Mutating a minibinder against a YbgC/FadM family thioesterase

The target was a YbgC/FadM family acyl-CoA thioesterase from Alphaproteobacteria.

Target sequence: MTTRSDFTYFHTVRVRWSEVDPQGIVFNPNYFVYVDLALTEYFRELGYGGSAFEQDGIEFFTVNANCDYRSPARFDEEIEIGFRAARFGNSSMTYAFAMFRGDTLLTEGSMTYVCADMATRRPAPVPAHFIARITEFEKTPPVRPQAA

Starting binder sequence: GDRPPRRGEYPGRITVNRRLLPDPDRPDRISRSELTVIADYPDGATRRLVTLAPADADALLNAARAAARLL

Every binding outcome here was computed from predicted structures, and neither was measured.

Trial 1 applied I14V/R29S to the starting binder, the first template. Binder I14, on the first strand, lay against target F32 and Y69 and paired backbones with C67, while loop residue R29 grazed target T120. The I14V/R29S variant showed reduced predicted binding and was dropped. It could not be placed reliably on the target. Valine may have been too short to fill the space beside the two rings, though R29S could also have contributed.

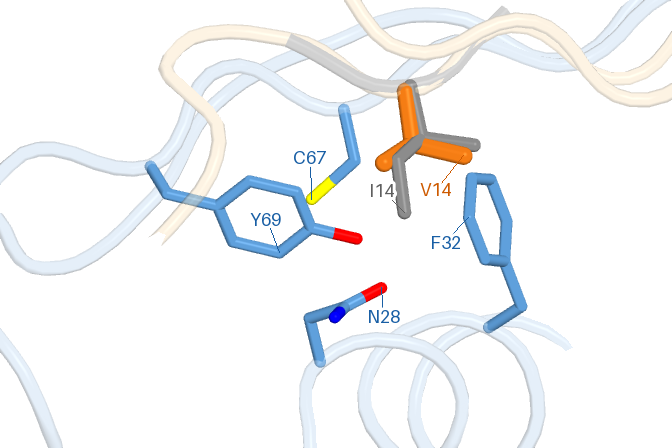
I14V with target N28, F32, C67 and Y69, showing the old side chain in gray, the new one in orange and target residues in blue. These views use one predicted model apiece and draw its polar contacts as dashes; the discussion ignores those that don't recur across predictions.

Trial 2 was Y10K/T15N. Binder loop residue Y10 hydrogen-bonded to target N28 and lay along Y69 to P72, and strand residue T15 touched target N66. With Y10K/T15N in place, the target was predicted to be engaged far better, and this became the template. K10 reached a different target patch, forming a salt bridge with D21, a hydrogen bond to Q23 and a contact with I25. N15 still touched target N66 and added a hydrogen bond to N64. Either set of new polar partners could explain the gain.

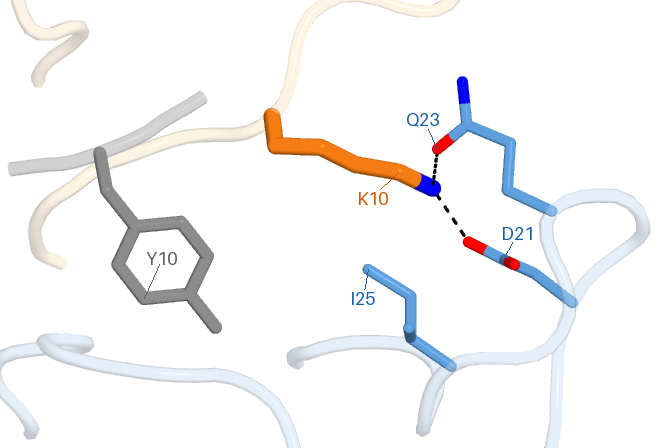
Y10K with target D21, Q23 and I25, the old binder laid onto the new pose.

Trial 3 combined E9M/R18F/D28E. Binder strand residue R18 rested on target T62 and V63, pairing backbones with the latter. In the binder's loops, E9 had no consistent partner and D28 skimmed target T120. In this binder, E9M/R18F/D28E sharply reduced predicted binding, so the template stayed. No dependable complex emerged, which left the cause unclear.

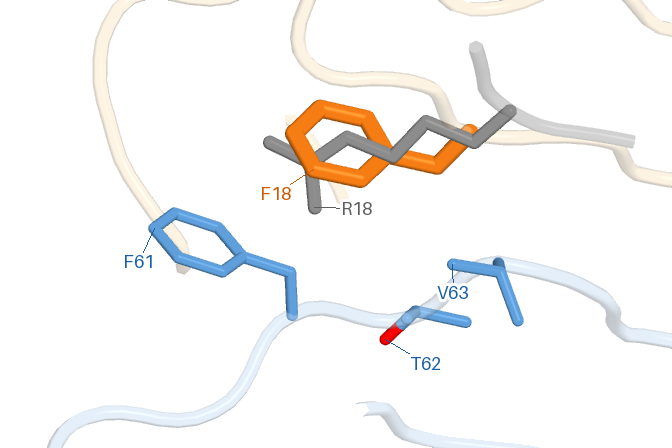
R18F with target F61, T62 and V63, the variant laid onto the template's pose.

Trial 4 made G12Y/A67I. Binder G12 paired backbones with target Y69, and helix residue A67 touched target P29. G12Y/A67I appeared to impair modelled binding severely and was discarded. Y12 kept the backbone bond, but I67 had no lasting contact and binder R13 slipped off target N66. Perhaps one or both sites lacked room for a larger side chain.

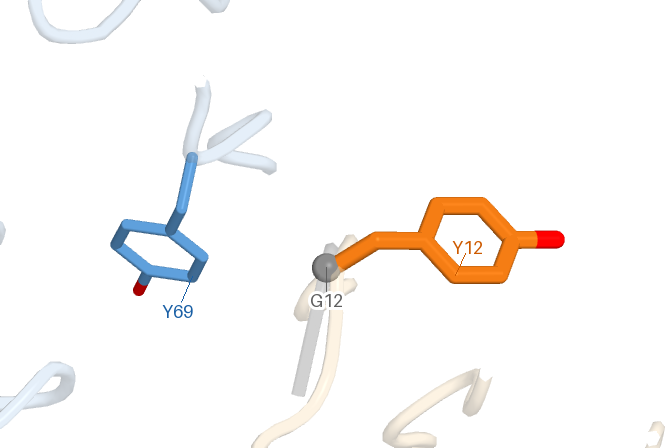
G12Y with target Y69.

Trial 5 put I14F/R18M into the strand, where I14 met target F32 and Y69, and R18 met target T62 and V63. The variant showed much weaker predicted binding and was rejected. Its position on the target was uncertain. A rigid ring at binder position 14 may have crowded the target's aromatic residues, but R18M could not be ruled out.

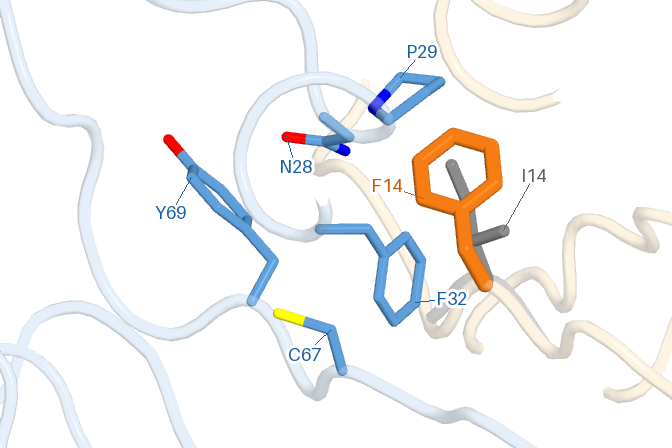
I14F with target N28, P29, F32, C67 and Y69.

Trial 6 was L20H/A68L. Binder strand residue L20 touched target F61, and helix residue A68 sat against target F27 and P29. With both mutations in place, predicted engagement was far worse than for the template, which was retained. The new side chains kept their partners, while binder A64 gained target P29 and binder I30 lost target R121. Leucine may have nudged the helix, or polar histidine may have suited F61 poorly.

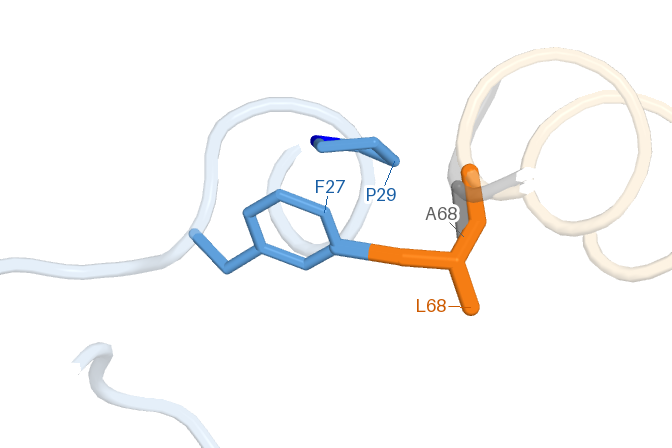
A68L with target F27 and P29.

Trial 7 combined R18F/A59S/L60A. Binder R18 lay over target T62 and V63. In the helix, A59 touched target T62, and L60 reached target V35, D36 and M111. Together the mutations boosted predicted binding, giving a new template. F18 kept the old contacts and added target N64, and S59 hydrogen-bonded to target T62. A60 retained only D36, while binder L61 and A63 picked up target D36 and F32, respectively. The broad ring and the new hydroxyl were both plausible contributors, and R18F alone now seemed unlikely to explain trial 3.

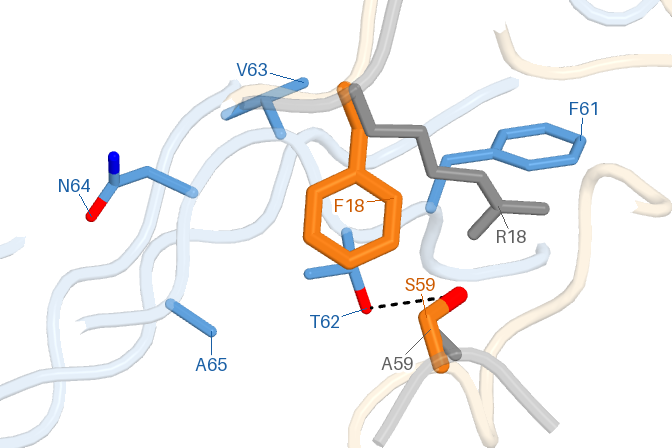
R18F/A59S with target F61, T62, V63, N64 and A65.

Trial 8 made A55M/A64M. Binder loop residue A55 touched target F61, and helix residue A64 only brushed target P29, F32 and V33. A55M/A64M appeared to have essentially no effect on computed binding and was not kept. M55 stayed on F61 and M64 settled against P29 and V33, but binder L61 and A68 lost contacts, possibly cancelling any benefit.

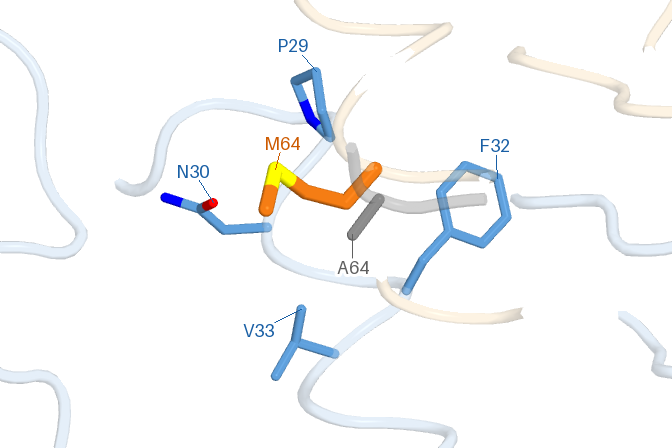
A64M with target P29, N30, F32 and V33.

Trial 9 changed two loop residues with K10R/D56G. Binder K10 engaged target D21, Q23 and I25, and D56 grazed target F61. The K10R/D56G variant showed roughly unchanged predicted binding, so the template stood. R10 kept the salt bridge and the I25 contact without the Q23 bond, while the G56 backbone bonded to target T62. Positive charge may have mattered more at position 10 than which residue supplied it.

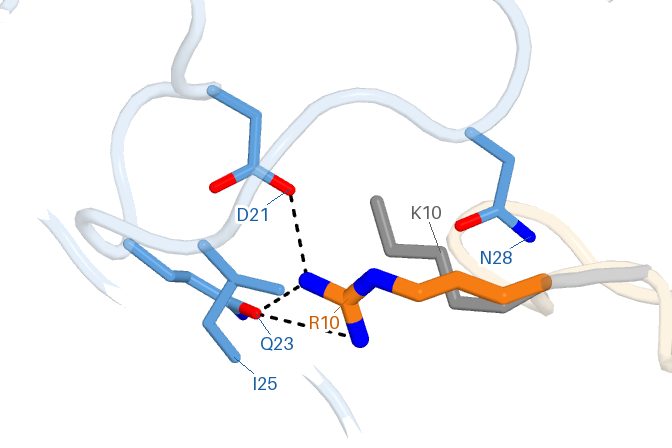
K10R with target D21, Q23, I25 and N28.

Trial 10 was D28E/A60L. Binder D28 lay at the edge of target T120, and A60 touched target D36. With D28E/A60L in place, the target was predicted to be engaged better, and the variant became the template. E28 merely brushed target R121, whereas the restored L60 spread across target V35, D36, L39 and M111. That largely hydrophobic packing was the likelier cause, suggesting that trial 7 had gained despite L60A.

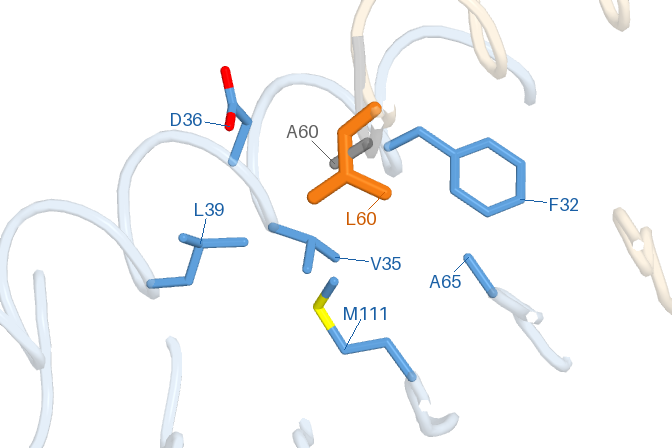
A60L with target F32, V35, D36, L39, A65 and M111.

Trial 11 made D58L/A68L. Binder loop residue D58 sat near the similarly negative target D36, and A68 touched target F27 and P29. In this binder, D58L/A68L reduced predicted binding and was set aside. L58 removed the like-charge pairing but found no partner. L68 kept its neighbors, while binder L60 lost target L39. This second loss involving A68L hinted that the helix preferred a small residue there.

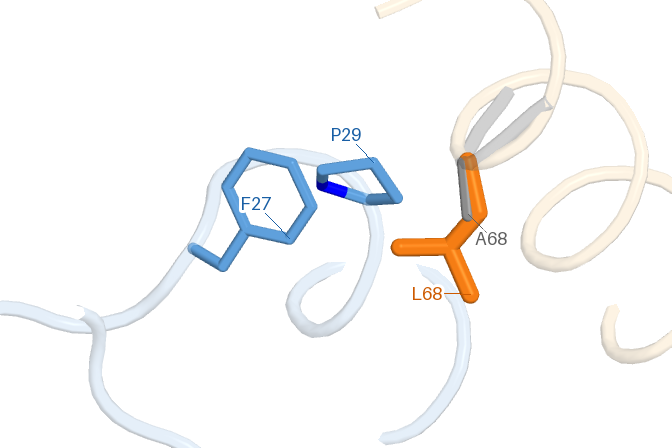
A68L with target F27 and P29.

Trial 12 was P11T/V16Y. Binder loop residue P11 touched target N28, while strand residue V16 leaned on target F32 and bonded through its backbone to N64 and A65. P11T/V16Y appeared to impair modelled binding greatly, and the template was kept. No trustworthy bound arrangement was found. Tyrosine may have been too bulky beside F32, or losing proline may have loosened the loop.

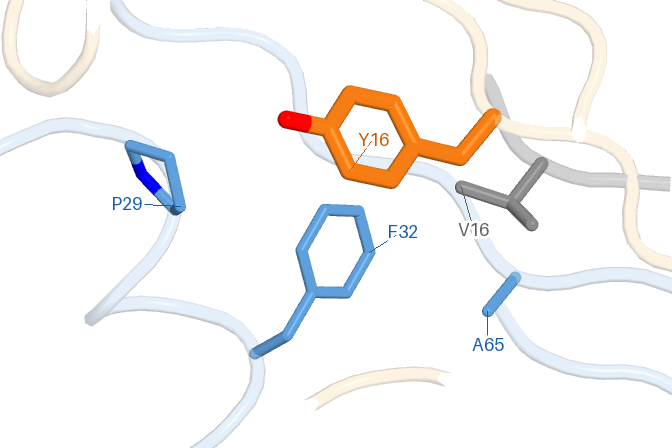
V16Y with target P29, F32 and A65, the variant laid onto the template's pose.

Trial 13 combined G12F/R29W/I30E. Binder G12 paired with target Y69, while I30 rested against target R121 and R29 just reached it. The variant showed far lower predicted binding and was dropped. Without a reliable complex, contacts offered no explanation, although an aromatic residue at binder position 12 had also accompanied the loss in trial 4.

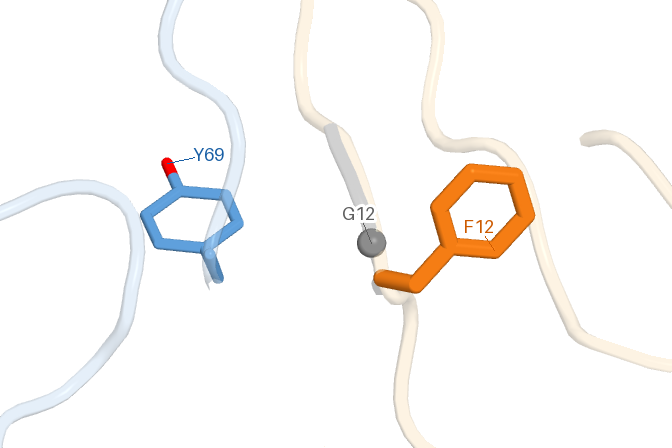
G12F with target Y69.

Trial 14 made R13Q/V16I in the strand. Binder R13 touched target N66 and formed a salt bridge with target D68, and V16 met target F32. With R13Q/V16I in place, predicted engagement was far worse, so neither was carried forward. The binder's placement was unresolved. Neutral glutamine could not preserve the salt bridge, and even one extra carbon at position 16 might have crowded F32.

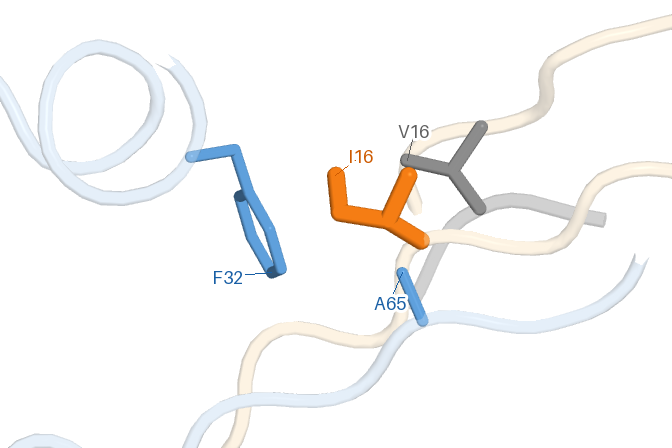
V16I with target F32 and A65.

Trial 15 was R13H/I14Y, changing the binder arginine paired with target D68 and the isoleucine against target F32 and Y69. In this binder, the pair strongly reduced predicted binding and was rejected. No convincing complex was modelled. Histidine, shorter and mostly uncharged, was probably a poor substitute for arginine, and tyrosine may have fitted badly, as suspected for phenylalanine.

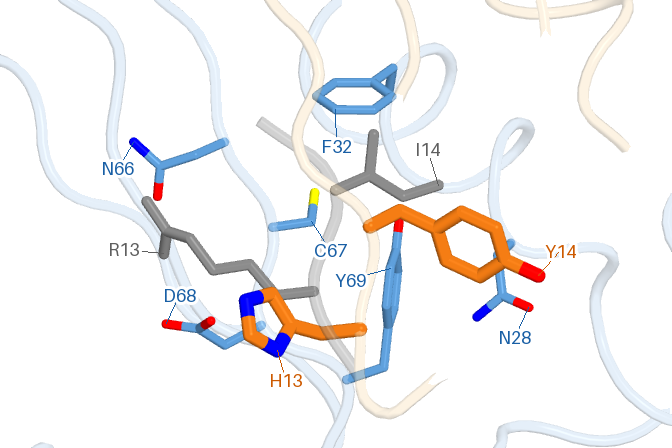
R13H/I14Y with target N28, F32, N66, C67, D68 and Y69, the variant laid onto the template's pose.

Trial 16 made P11E/I14K. Binder P11 lay on target N28, and I14 on target F32 and Y69. P11E/I14K appeared to impair computed binding severely, leaving the template unchanged. Again the binder could not be positioned with confidence. Burying lysine's charge in a hydrophobic site would probably be costly, though the proline change may have shared the blame.

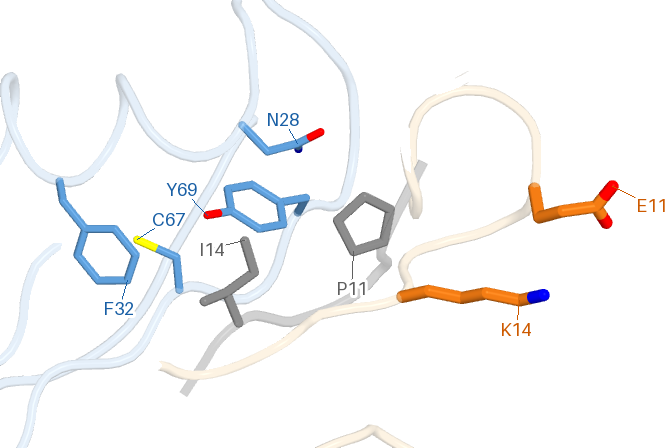
P11E/I14K with target N28, F32, C67 and Y69, the variant laid onto the template's pose.

Trial 17 was I14M/A68D. Binder I14 touched target F32 and Y69, and A68 touched target F27 and P29. The I14M/A68D variant showed reduced predicted binding and was not adopted. Flexible, nonpolar M14 kept both aromatic contacts and the backbone bond to target C67. The new aspartate lost target P29, and binder L60 lost target L39. Charge on a nonpolar patch was a plausible cause, but methionine may also have fitted less snugly.

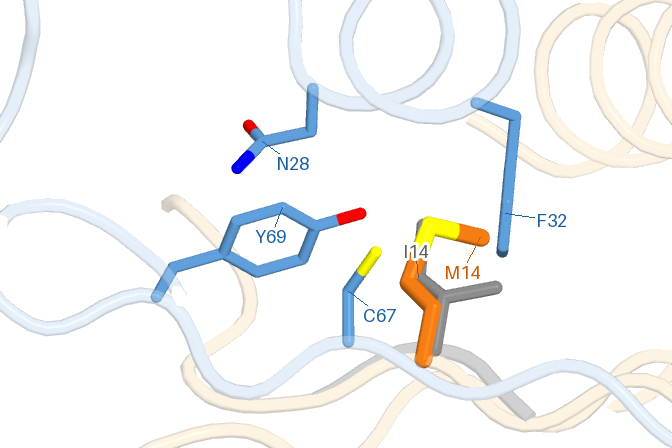
I14M with target N28, F32, C67 and Y69.

Trial 18 made F18Y/E28N. Binder F18 covered target T62, V63 and N64, and E28 skimmed target R121. With F18Y/E28N in place, the target was predicted to be engaged about as well as by the template, which stayed. Y18 reproduced the phenylalanine's contacts and binder N28 remained peripheral, so the site seemed to accept either ring.

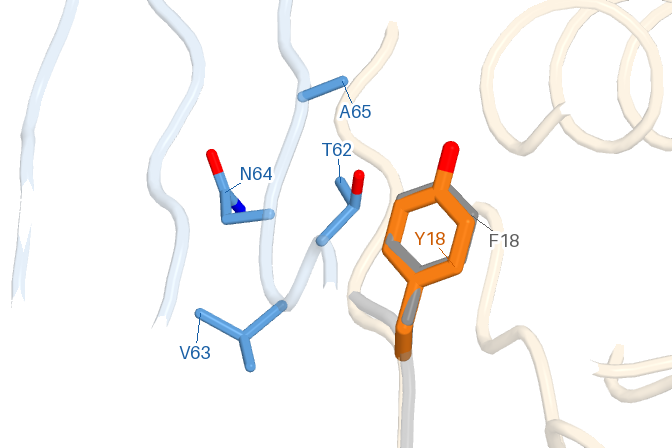
F18Y with target T62, V63, N64 and A65.

Trial 19 was R29E/I30M, in the binder loop where R29 grazed target R121 and I30 leaned on it. In this binder, R29E/I30M did not appreciably alter predicted binding and was not kept. M30 bonded to R121 through its backbone, while E29 found no steady partner despite its complementary charge. The loop probably depended little on these particular side chains.

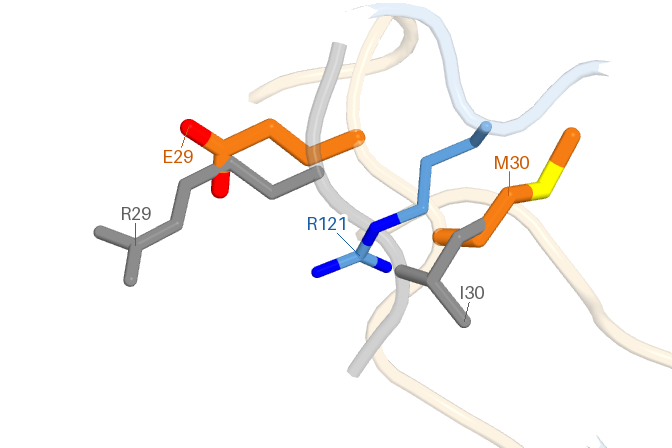
R29E/I30M with target R121.

The best design was the template from trial 10. It differed from the start by Y10K/T15N/R18F/D28E/A59S and was predicted to bind far better, with a confidently modelled interface.

Final binder sequence: GDRPPRRGEKPGRINVNFRLLPDPDRPERISRSELTVIADYPDGATRRLVTLAPADADSLLNAARAAARLL

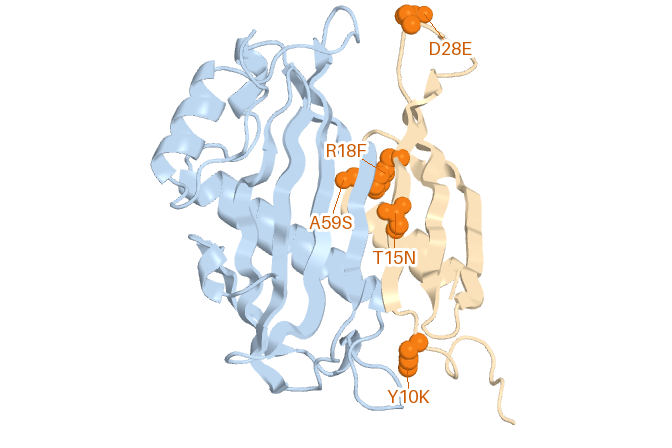
The final complex, with the target in pale blue, the binder in pale orange and side chains that differ from the start as orange spheres.

The predictions favored a binder strand that paired with the target's backbone, using G12, I14, V16 and F18 against target Y69, C67, A65 and V63. The preferred side chains were glycine at 12, isoleucine at 14 and valine at 16, the latter two against target F32, with phenylalanine or tyrosine at 18. Around this core, the better designs had a positive residue at 10 for target D21, arginine at 13 for target D68, asparagines at 15 and 17 for target N64, and serine at 59 for target T62. On the helix, they favored leucine at 60 for the patch around target V35, L39 and M111, and alanines at 67 and 68 beside the target's F27 and P29 patch.

The predictions argued against aromatic residues at binder positions 12, 14 and 16, any of the tested replacements for I14 or V16, losing P11 or R13, bulk at 67, and bulk or negative charge at 68. Every trial changed several residues at once, so these preferences remained inferences about individual positions.